The binder covers a patch of strands and adjoining loops on UPF0125 protein GT360_06460 from Vibrio astriarenae, where aromatic and aliphatic side chains lie among charged ones. All structures and outcomes here are computed predictions, plausible but untested by experiment.

The target sequence: MRASVIYANQKDQLWLDVDVTSPATLLTAITASNIVRLFPEIDLETQKVGVFGKIKPLDSELVEGDRVEIYRPITFEDTELS

The starting antibody Fv: VH: QVQLVQSGAEVKKPGASVKVSCKASGYTFTSHDIHWVRQAPGQGLEYMGWIITSSGTANYAQKFQGRVTMTRDTSISTVYMEVRRLRSDDTAVYYCATGPNQDGVWGQGTLVTVSS VL: DIVMTQSPSSLSASVGDRVTITCRASQNIFFFLHWYQHEPGKAPKLLIYAASFLGGGVTSRFSGSGSGTDFTLTISTLQPEDFATYYCLQDLQRIPTFGGGTKVDIK

Predicted structure:
């Protein structure tokens, strides 16, 4: 099953292709990509993830061709300003 | 190294169908999805849809749902895009492309002219 | 559907000018915004992907900025080969959408 995983910070981004065995979850794709090792600031306990702009739980089913997106976390400054 | 080569120009009458081919080379065919975009004379770029080359699953923009079919043949590294029930406003240059994360490479374009 | 609005629709400029083109999304698209250059008679060319990253082989005269809803393409020193139409594309949704284009003409 082919999917991809994307993360960007202010300086760099990676858009990584993965191939995982069905059945799989969004977490399966993220783990297979190794993207957390490449961007150690990623904290999947606090950051939202999604597929084509729709926020989903990490245990959601992965579908062929999904792009799994890891969104940047809300900062304290963002929280106070909103 | 990624290259997409499209079939030649076509002239069709209204009501006919057209099938444009897009042959990929320079990479593993099933590792890149193929997108289709057209440009009518004097108009901007219009997104049509994309196909997952590994599974053959296609996604169509709403305007084209029901008239457009995208398929692939993995044995010859080729994607096909068919437009049925052609109208004069389907006259356009049709492009295939890889995604921005896959080098963002475009085919040379295929002019399809629909005239009576 | 996410509507992409480009401004201006056209402009005239001279070689050496700094050119700025904007693209506004009808809703938050994060960084899922790409810029393409299209010369008549040629295939489109990827310039900028993910709002700010240069496409392969693209000259550093091009730069992209923005996130969320407001995005900018900048050409720092316009060259003769830059006279073309420029399109933004959002691909946050499963079906991407283009902006209406910005034609850059020689003055």
């Amino acid at each position: 099953m082919r999917a991809s995983v994307i993360y960007a910070n202010q300086k760099d981004q990676l858009w990584l292709d993965v191939d995982v065995t069905s059945p799989a979850t969004l977490l399966t794709a993220i783990t297979a990509s190794n993207i957390v090792r490449l961007f150690p600031e990623i904290d999947l306990e606090t950051q939202k993830v999604g597929v084509f702009g729709k926020i989903k739980p990490l245990d959601s089913e992965l579908v062929e061709g999904d792009r799994v997106e890891i969104y940047r976390p809300i900062t304290f400054e963002d929280t106070e300003l909103s | 190294q990624v290259q997409l080569v499209q079939s030649g120009a076509e002239v069709k009458k209204p009501g006919a169908s057209v099938k444009v081919s897009c042959k990929a080379s320079g990479y593993t065919f099933t590792s890149h999805d193929i997108h289709w975009v057209r440009q009518a004379p004097g108009q901007g770029l219009e997104y049509m849809g994309w196909i997952i080359t590994s599974s053959g699953t296609a996604n169509y923009a709403q305007k084209f749902q029901g008239r457009v079919t995208m398929t692939r043949d993995t044995s010859i590294s080729t994607v096909y895009m068919e437009v049925r029930r052609l109208r004069s406003d389907d006259t356009a240059v049709y492009y295939c492309a890889t995604g921005p994360n896959q080098d963002g490479v475009w085919g040379q374009g295929t002019l399809v002219t629909v005239s009576s | 559907d996410i509507v992409m609005t480009q401004s201006p629709s056209s402009l005239s400029a001279s070689v050496g000018d700094r050119v700025t083109i904007t693209c506004r999304a009808s809703q938050n698209i994060f960084f899922f915004l790409h810029w393409y250059q299209h010369e008549p008679g040629k295939a489109p060319k990827l310039l900028i992907y993910a709002a700010s990253f240069l496409g392969g082989g693209v000259t550093s005269r091009f730069s992209g900025s923005g996130s969320g809803t407001d995005f900018t393409l900048t050409i720092s020193t316009l060259q003769p080969e830059d006279f073309a139409t420029y399109y933004c594309l959002q691909d946050l949704q499963r079906i991407p959408t283009f902006g209406g284009g910005t034609k850059v003409d020689i003055k």

Binder residues carry H: for the heavy chain or L: for the light chain, and target residues have no prefix. Numbering is sequential along each chain.

At the start, the heavy chain meets Arg2, Trp15, Phe52 and Glu64. Light-chain phenylalanines cover the area around Ile6, Ala8 and Gln13, while CDR-L3 engages Phe52, Gly53 and Arg67. Each step alters the running best, and its substitutions carry forward only if it ranks higher.

What happens with H:I52Y in CDR-H2 and L:F53E in CDR-L2? The design scores far below the start. H:Ile52 originally rests against Glu64, and L:Phe53 against Asp12 and Gln13. The variant cannot be placed reliably on the target, so crowding by the tyrosine and repulsion between the glutamate and Asp12 are only possibilities.

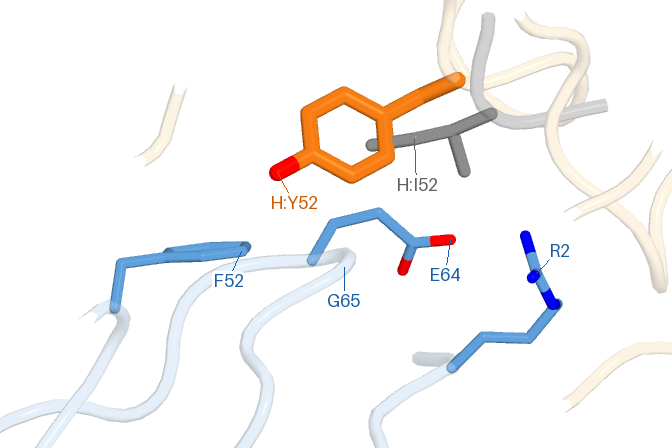
H:I52Y is shown near Arg2, Phe52, Glu64 and Gly65, with the old side chain gray, the new one orange and target residues blue. Dashes in these pictures mark polar contacts in a single prediction; the discussion ignores those that don't recur across predictions.

How do H:S31T in CDR-H1 and H:S55L in CDR-H2 fare? Together they rank lower than the start. The leucine lies against Glu64 more fully than serine does, but the threonine loses a faint contact with Arg2. The backbone hydrogen bond from H:Thr30 to Arg2 and the packing of H:Pro100 on Trp15 also disappear, perhaps outweighing the gain.

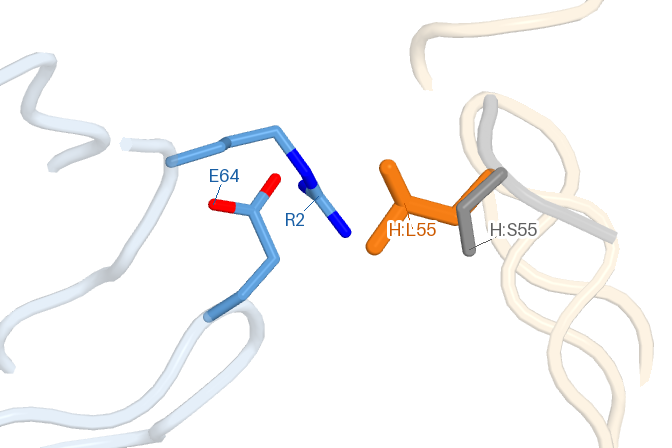
H:S55L appears with Arg2 and Glu64, the old binder overlaid on the new pose.

What about H:H32Q in CDR-H1 with H:N101H in CDR-H3? This pair ranks higher and becomes the running best. H:His101 keeps the asparagine's contact with Trp15 and adds a hydrogen bond to Asp17, while H:Gln32 only grazes Arg2. Elsewhere, H:Trp50 reaches Gly65 and H:Ser55 bonds to Glu64, although the H:Thr30 bond and H:Pro100 packing are lost. A polar ring plausibly suits neighbouring aromatic and acidic residues, but neither substitution is tested alone.

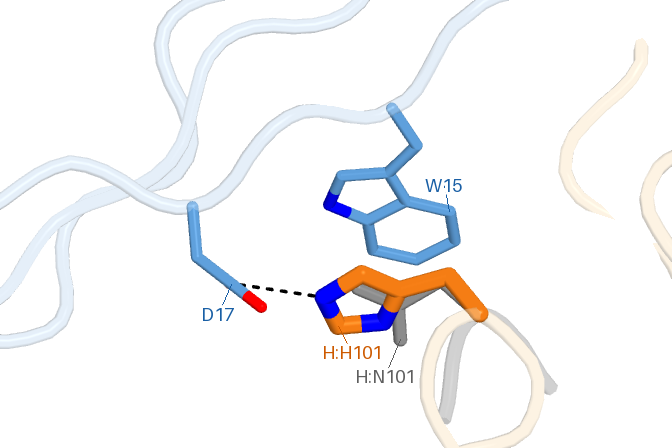
H:N101H is shown beside Trp15 and Asp17.

How does CDR-L3 respond to L:D91T and L:Q93E? The design ranks level with the running best. Threonine keeps the backbone hydrogen bond to Arg67 but gives up the aspartate's salt bridge, and either residue at L:93 merely brushes Phe52. That salt bridge appears dispensable here.

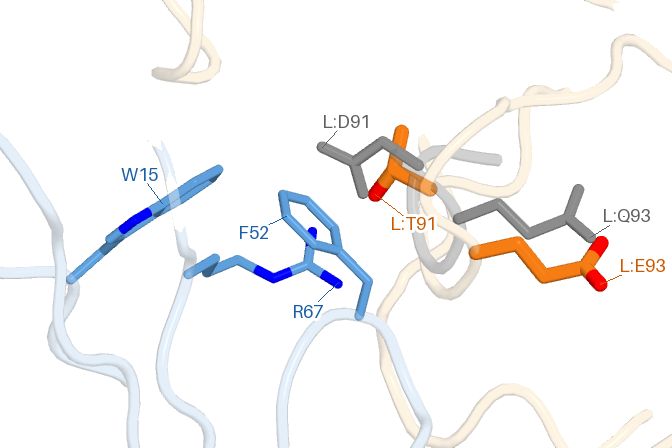
L:D91T and L:Q93E are drawn with Trp15, Phe52 and Arg67.

Where does L:F32L in CDR-L1, paired with L:Q93G, leave the design? Predicted binding is essentially unchanged. Leucine still covers Ile6 and Arg67, though it misses the ring's contact with Glu69, and L:93 stays marginal to Phe52. A smaller hydrophobic side chain may be enough at L:32.

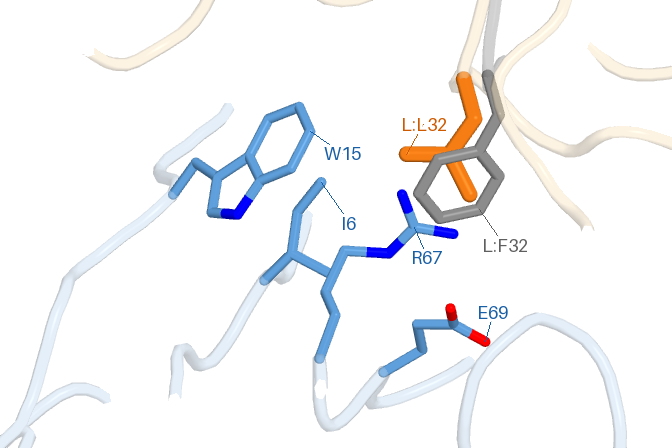
L:F32L appears among Ile6, Trp15, Arg67 and Glu69.

What follows from H:W50Y in CDR-H2 and L:F31D in CDR-L1? The step is predicted to weaken binding. H:Trp50 lies against Phe52 and Gly65, whereas tyrosine scarcely reaches Phe52. L:Asp31 trades the phenylalanine's packing on Ile6, Ala8 and Gln13 for a salt bridge to Arg72. Both substitutions sacrifice nonpolar contact, so either could be responsible.

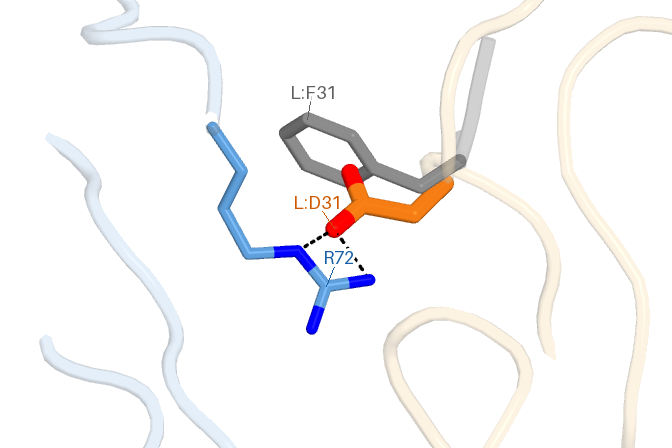
L:F31D is shown with Arg72, the old binder overlaid on the new pose.

And if L:F31L accompanies H:D33Y in CDR-H1? The result scores below the running best. Leucine only skims Ala8, Asn9 and Gln13 and leaves Ile6. The tyrosine forfeits the salt bridge from H:Asp33 to Arg2, and H:His101 loses its bond to Asp17. Both replacements of L:Phe31 loosen its packing, suggesting that the ring fits well, though each has a companion substitution.

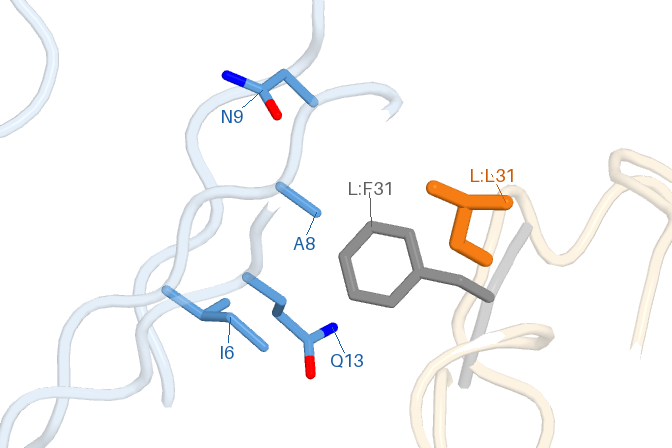
L:F31L is drawn beside Ile6, Ala8, Asn9 and Gln13.

What comes of H:S55M together with L:L92V in CDR-L3? The design ranks far lower. In the running best, H:Ser55 hydrogen-bonds to Glu64, while L:Leu92 lies against Phe52 and Gly53 and bonds to Arg67 through its backbone. No dependable arrangement emerges for the variant, so contacts cannot explain the drop.

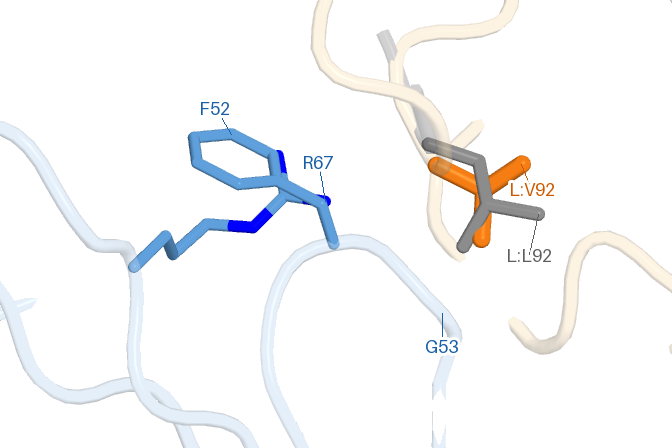
L:L92V appears with Phe52, Gly53 and Arg67.

How does L:F53N do on its own? It scores about the same as the running best. Asparagine stays against Gln13 and lets go of Asp12, suggesting that this position does not need an aromatic ring.

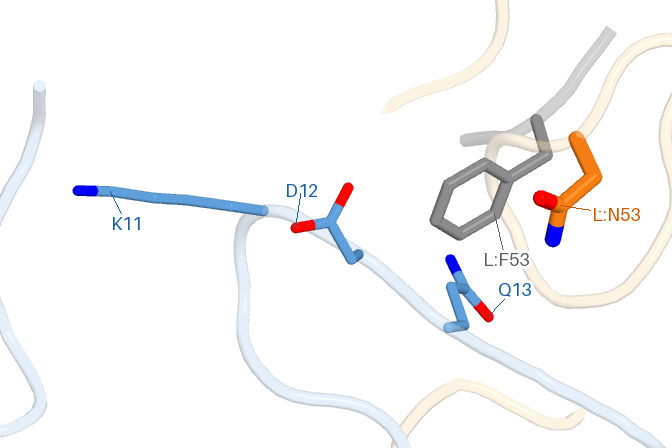
L:F53N is shown near Lys11, Asp12 and Gln13.

What is the effect of H:T30N in CDR-H1 and H:S54G in CDR-H2? The ranking hardly moves. Asparagine grazes Arg2 as threonine does, and glycine drops the serine's faint contacts with Arg2 and Glu64. L:Tyr49 meanwhile reaches Gln13. Neither replaced side chain seems to contribute much at this stage.

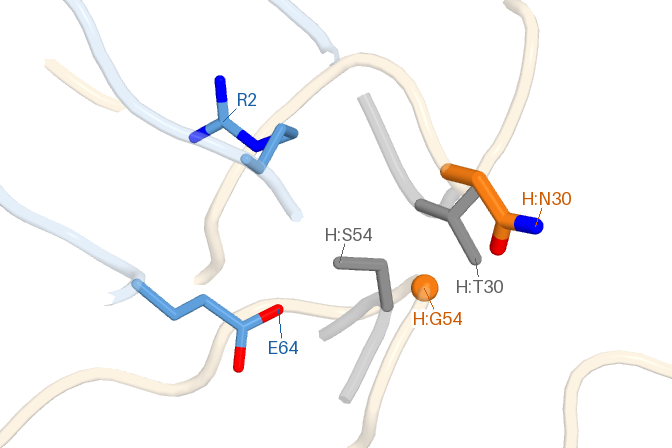
H:S54G and H:T30N are drawn with Arg2 and Glu64.

What if L:L92G removes the leucine side chain? Predicted binding stays about level. Glycine retains only slight contact with Phe52, Gly53 and Arg67, without the backbone hydrogen bond. However, L:Phe30 settles against Gly53 and Tyr71, and L:His34 against Trp15, which may compensate. This tolerance casts suspicion on H:S55M in the earlier pair, although branched valine could pose its own problem.

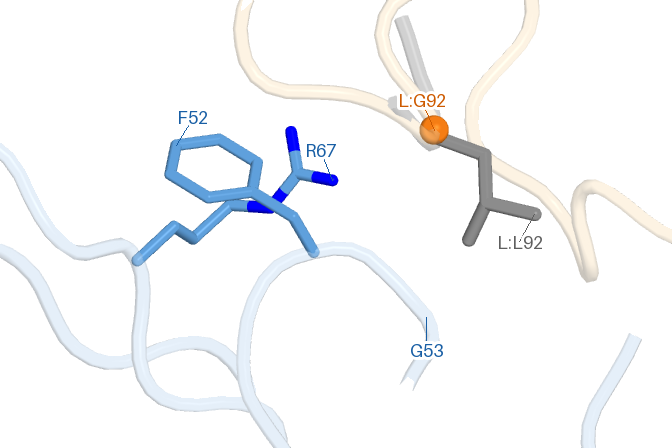
L:L92G is shown beside Phe52, Gly53 and Arg67.

How does L:F53N fare when joined by H:I52V? The combination scores above the running best, and both substitutions carry forward. Valine touches Glu64 and Gly65 more lightly than isoleucine does, and the asparagine just brushes Gln13, but H:Ser55 and H:Thr57 now pack against Glu64. Since L:F53N alone changes little, valine probably makes the difference, perhaps by letting CDR-H2 settle closer. That reading also fits the poor result with bulky tyrosine here.

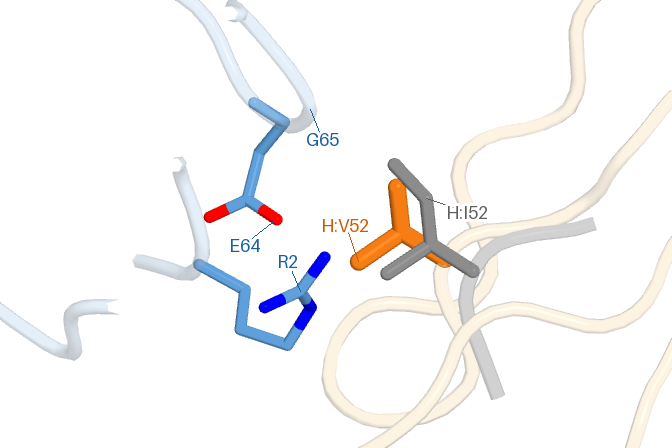
H:I52V appears with Arg2, Glu64 and Gly65.

What does H:S55G do in the same loop? It is predicted to strengthen binding and joins the running best. The serine's hydrogen bond and packing with Glu64 give way to a backbone hydrogen bond, and H:Thr57 bonds to Glu64 through both backbone and side chain. Arg2 regains its bond to H:Thr30 but loses the H:Asp33 salt bridge. Glycine's flexibility may let the loop wrap around the carboxylate, consistent with the lower ranks of designs carrying leucine or methionine here.

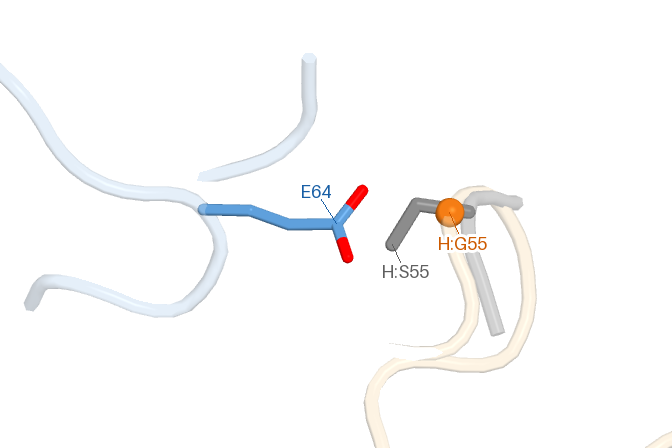
H:S55G is shown next to Glu64.

How does the design respond to L:R94W in CDR-L3? It scores far below the running best. Tryptophan rests on Phe52 as arginine does but cannot form its salt bridge with Asp66. Arg2 also loses contacts with H:Thr30, H:Ser31 and H:Ser54, while recovering H:Asp33. The missing charge pair is a likely cause, possibly compounded by a shift across the interface.

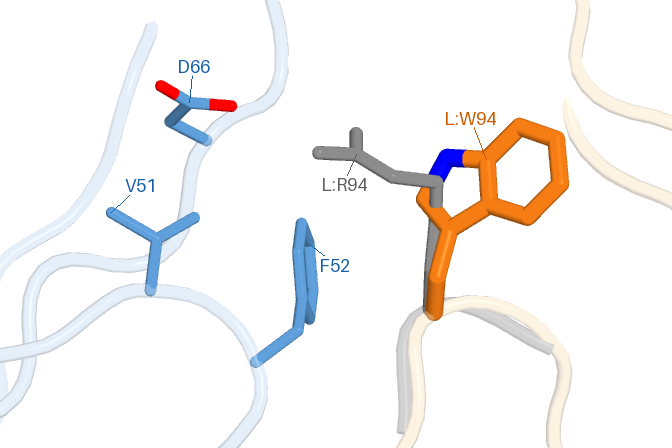
L:R94W is drawn with Val51, Phe52 and Asp66.

What about L:R94K combined with L:F32G? This step ranks lower. Lysine keeps the positive charge and the Phe52 contact yet makes no bridge to Asp66, so arginine's reach and shape may matter. Glycine abandons the packing on Ile6, Arg67 and Glu69, much of which leucine preserves. The two effects cannot be separated.

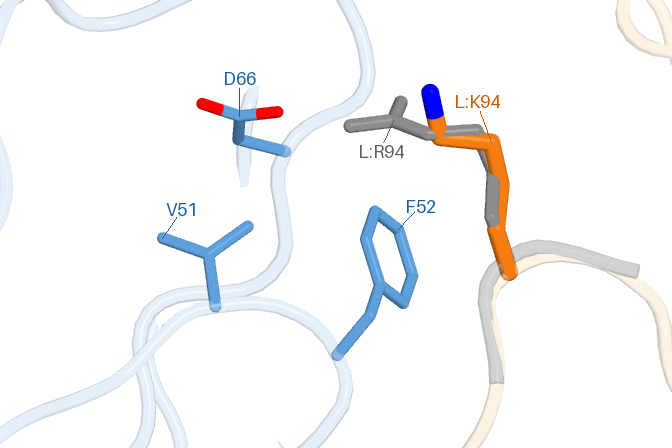
L:R94K appears beside Val51, Phe52 and Asp66.

The best design overall carries H:H32Q, H:I52V, H:S55G, H:N101H and L:F53N. It ranks far higher than the start, and its interface is predicted with confidence.

Its sequence: VH: QVQLVQSGAEVKKPGASVKVSCKASGYTFTSQDIHWVRQAPGQGLEYMGWIVTSGGTANYAQKFQGRVTMTRDTSISTVYMEVRRLRSDDTAVYYCATGPHQDGVWGQGTLVTVSS VL: DIVMTQSPSSLSASVGDRVTITCRASQNIFFFLHWYQHEPGKAPKLLIYAASNLGGGVTSRFSGSGSGTDFTLTISTLQPEDFATYYCLQDLQRIPTFGGGTKVDIK

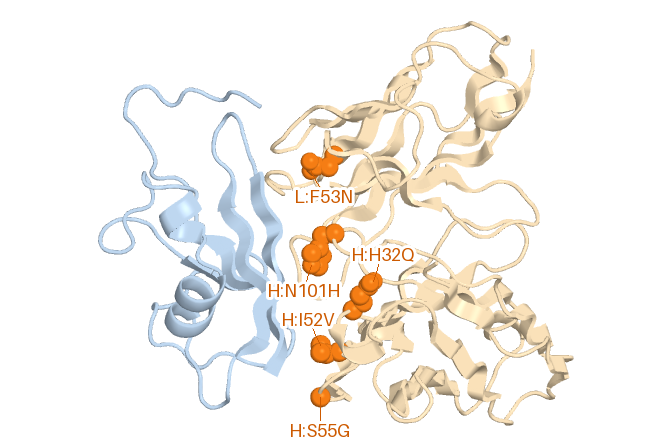
The whole final complex shows the target in pale blue and the binder in pale orange, with side chains that differ from the start as orange spheres.

For this target, the predictions favor a compact CDR-H2 around Glu64, with valine at H:52, glycine at H:55, and hydrogen bonds from the loop backbone and H:Thr57. They also favor arginine at L:94, spanning Phe52 and Asp66. With less certainty, because the evidence comes from paired substitutions, they favor histidine at H:101 for Trp15 and Asp17, tryptophan at H:50 against Phe52, phenylalanine at L:31 over Ile6 and Ala8, and a hydrophobic side chain at L:32. There is more latitude at L:53, L:91, L:92 and L:93. The changes to avoid appear to be adding bulk at H:52 or H:55, stripping the nonpolar cover from Ile6, and breaking the salt bridge to Asp66.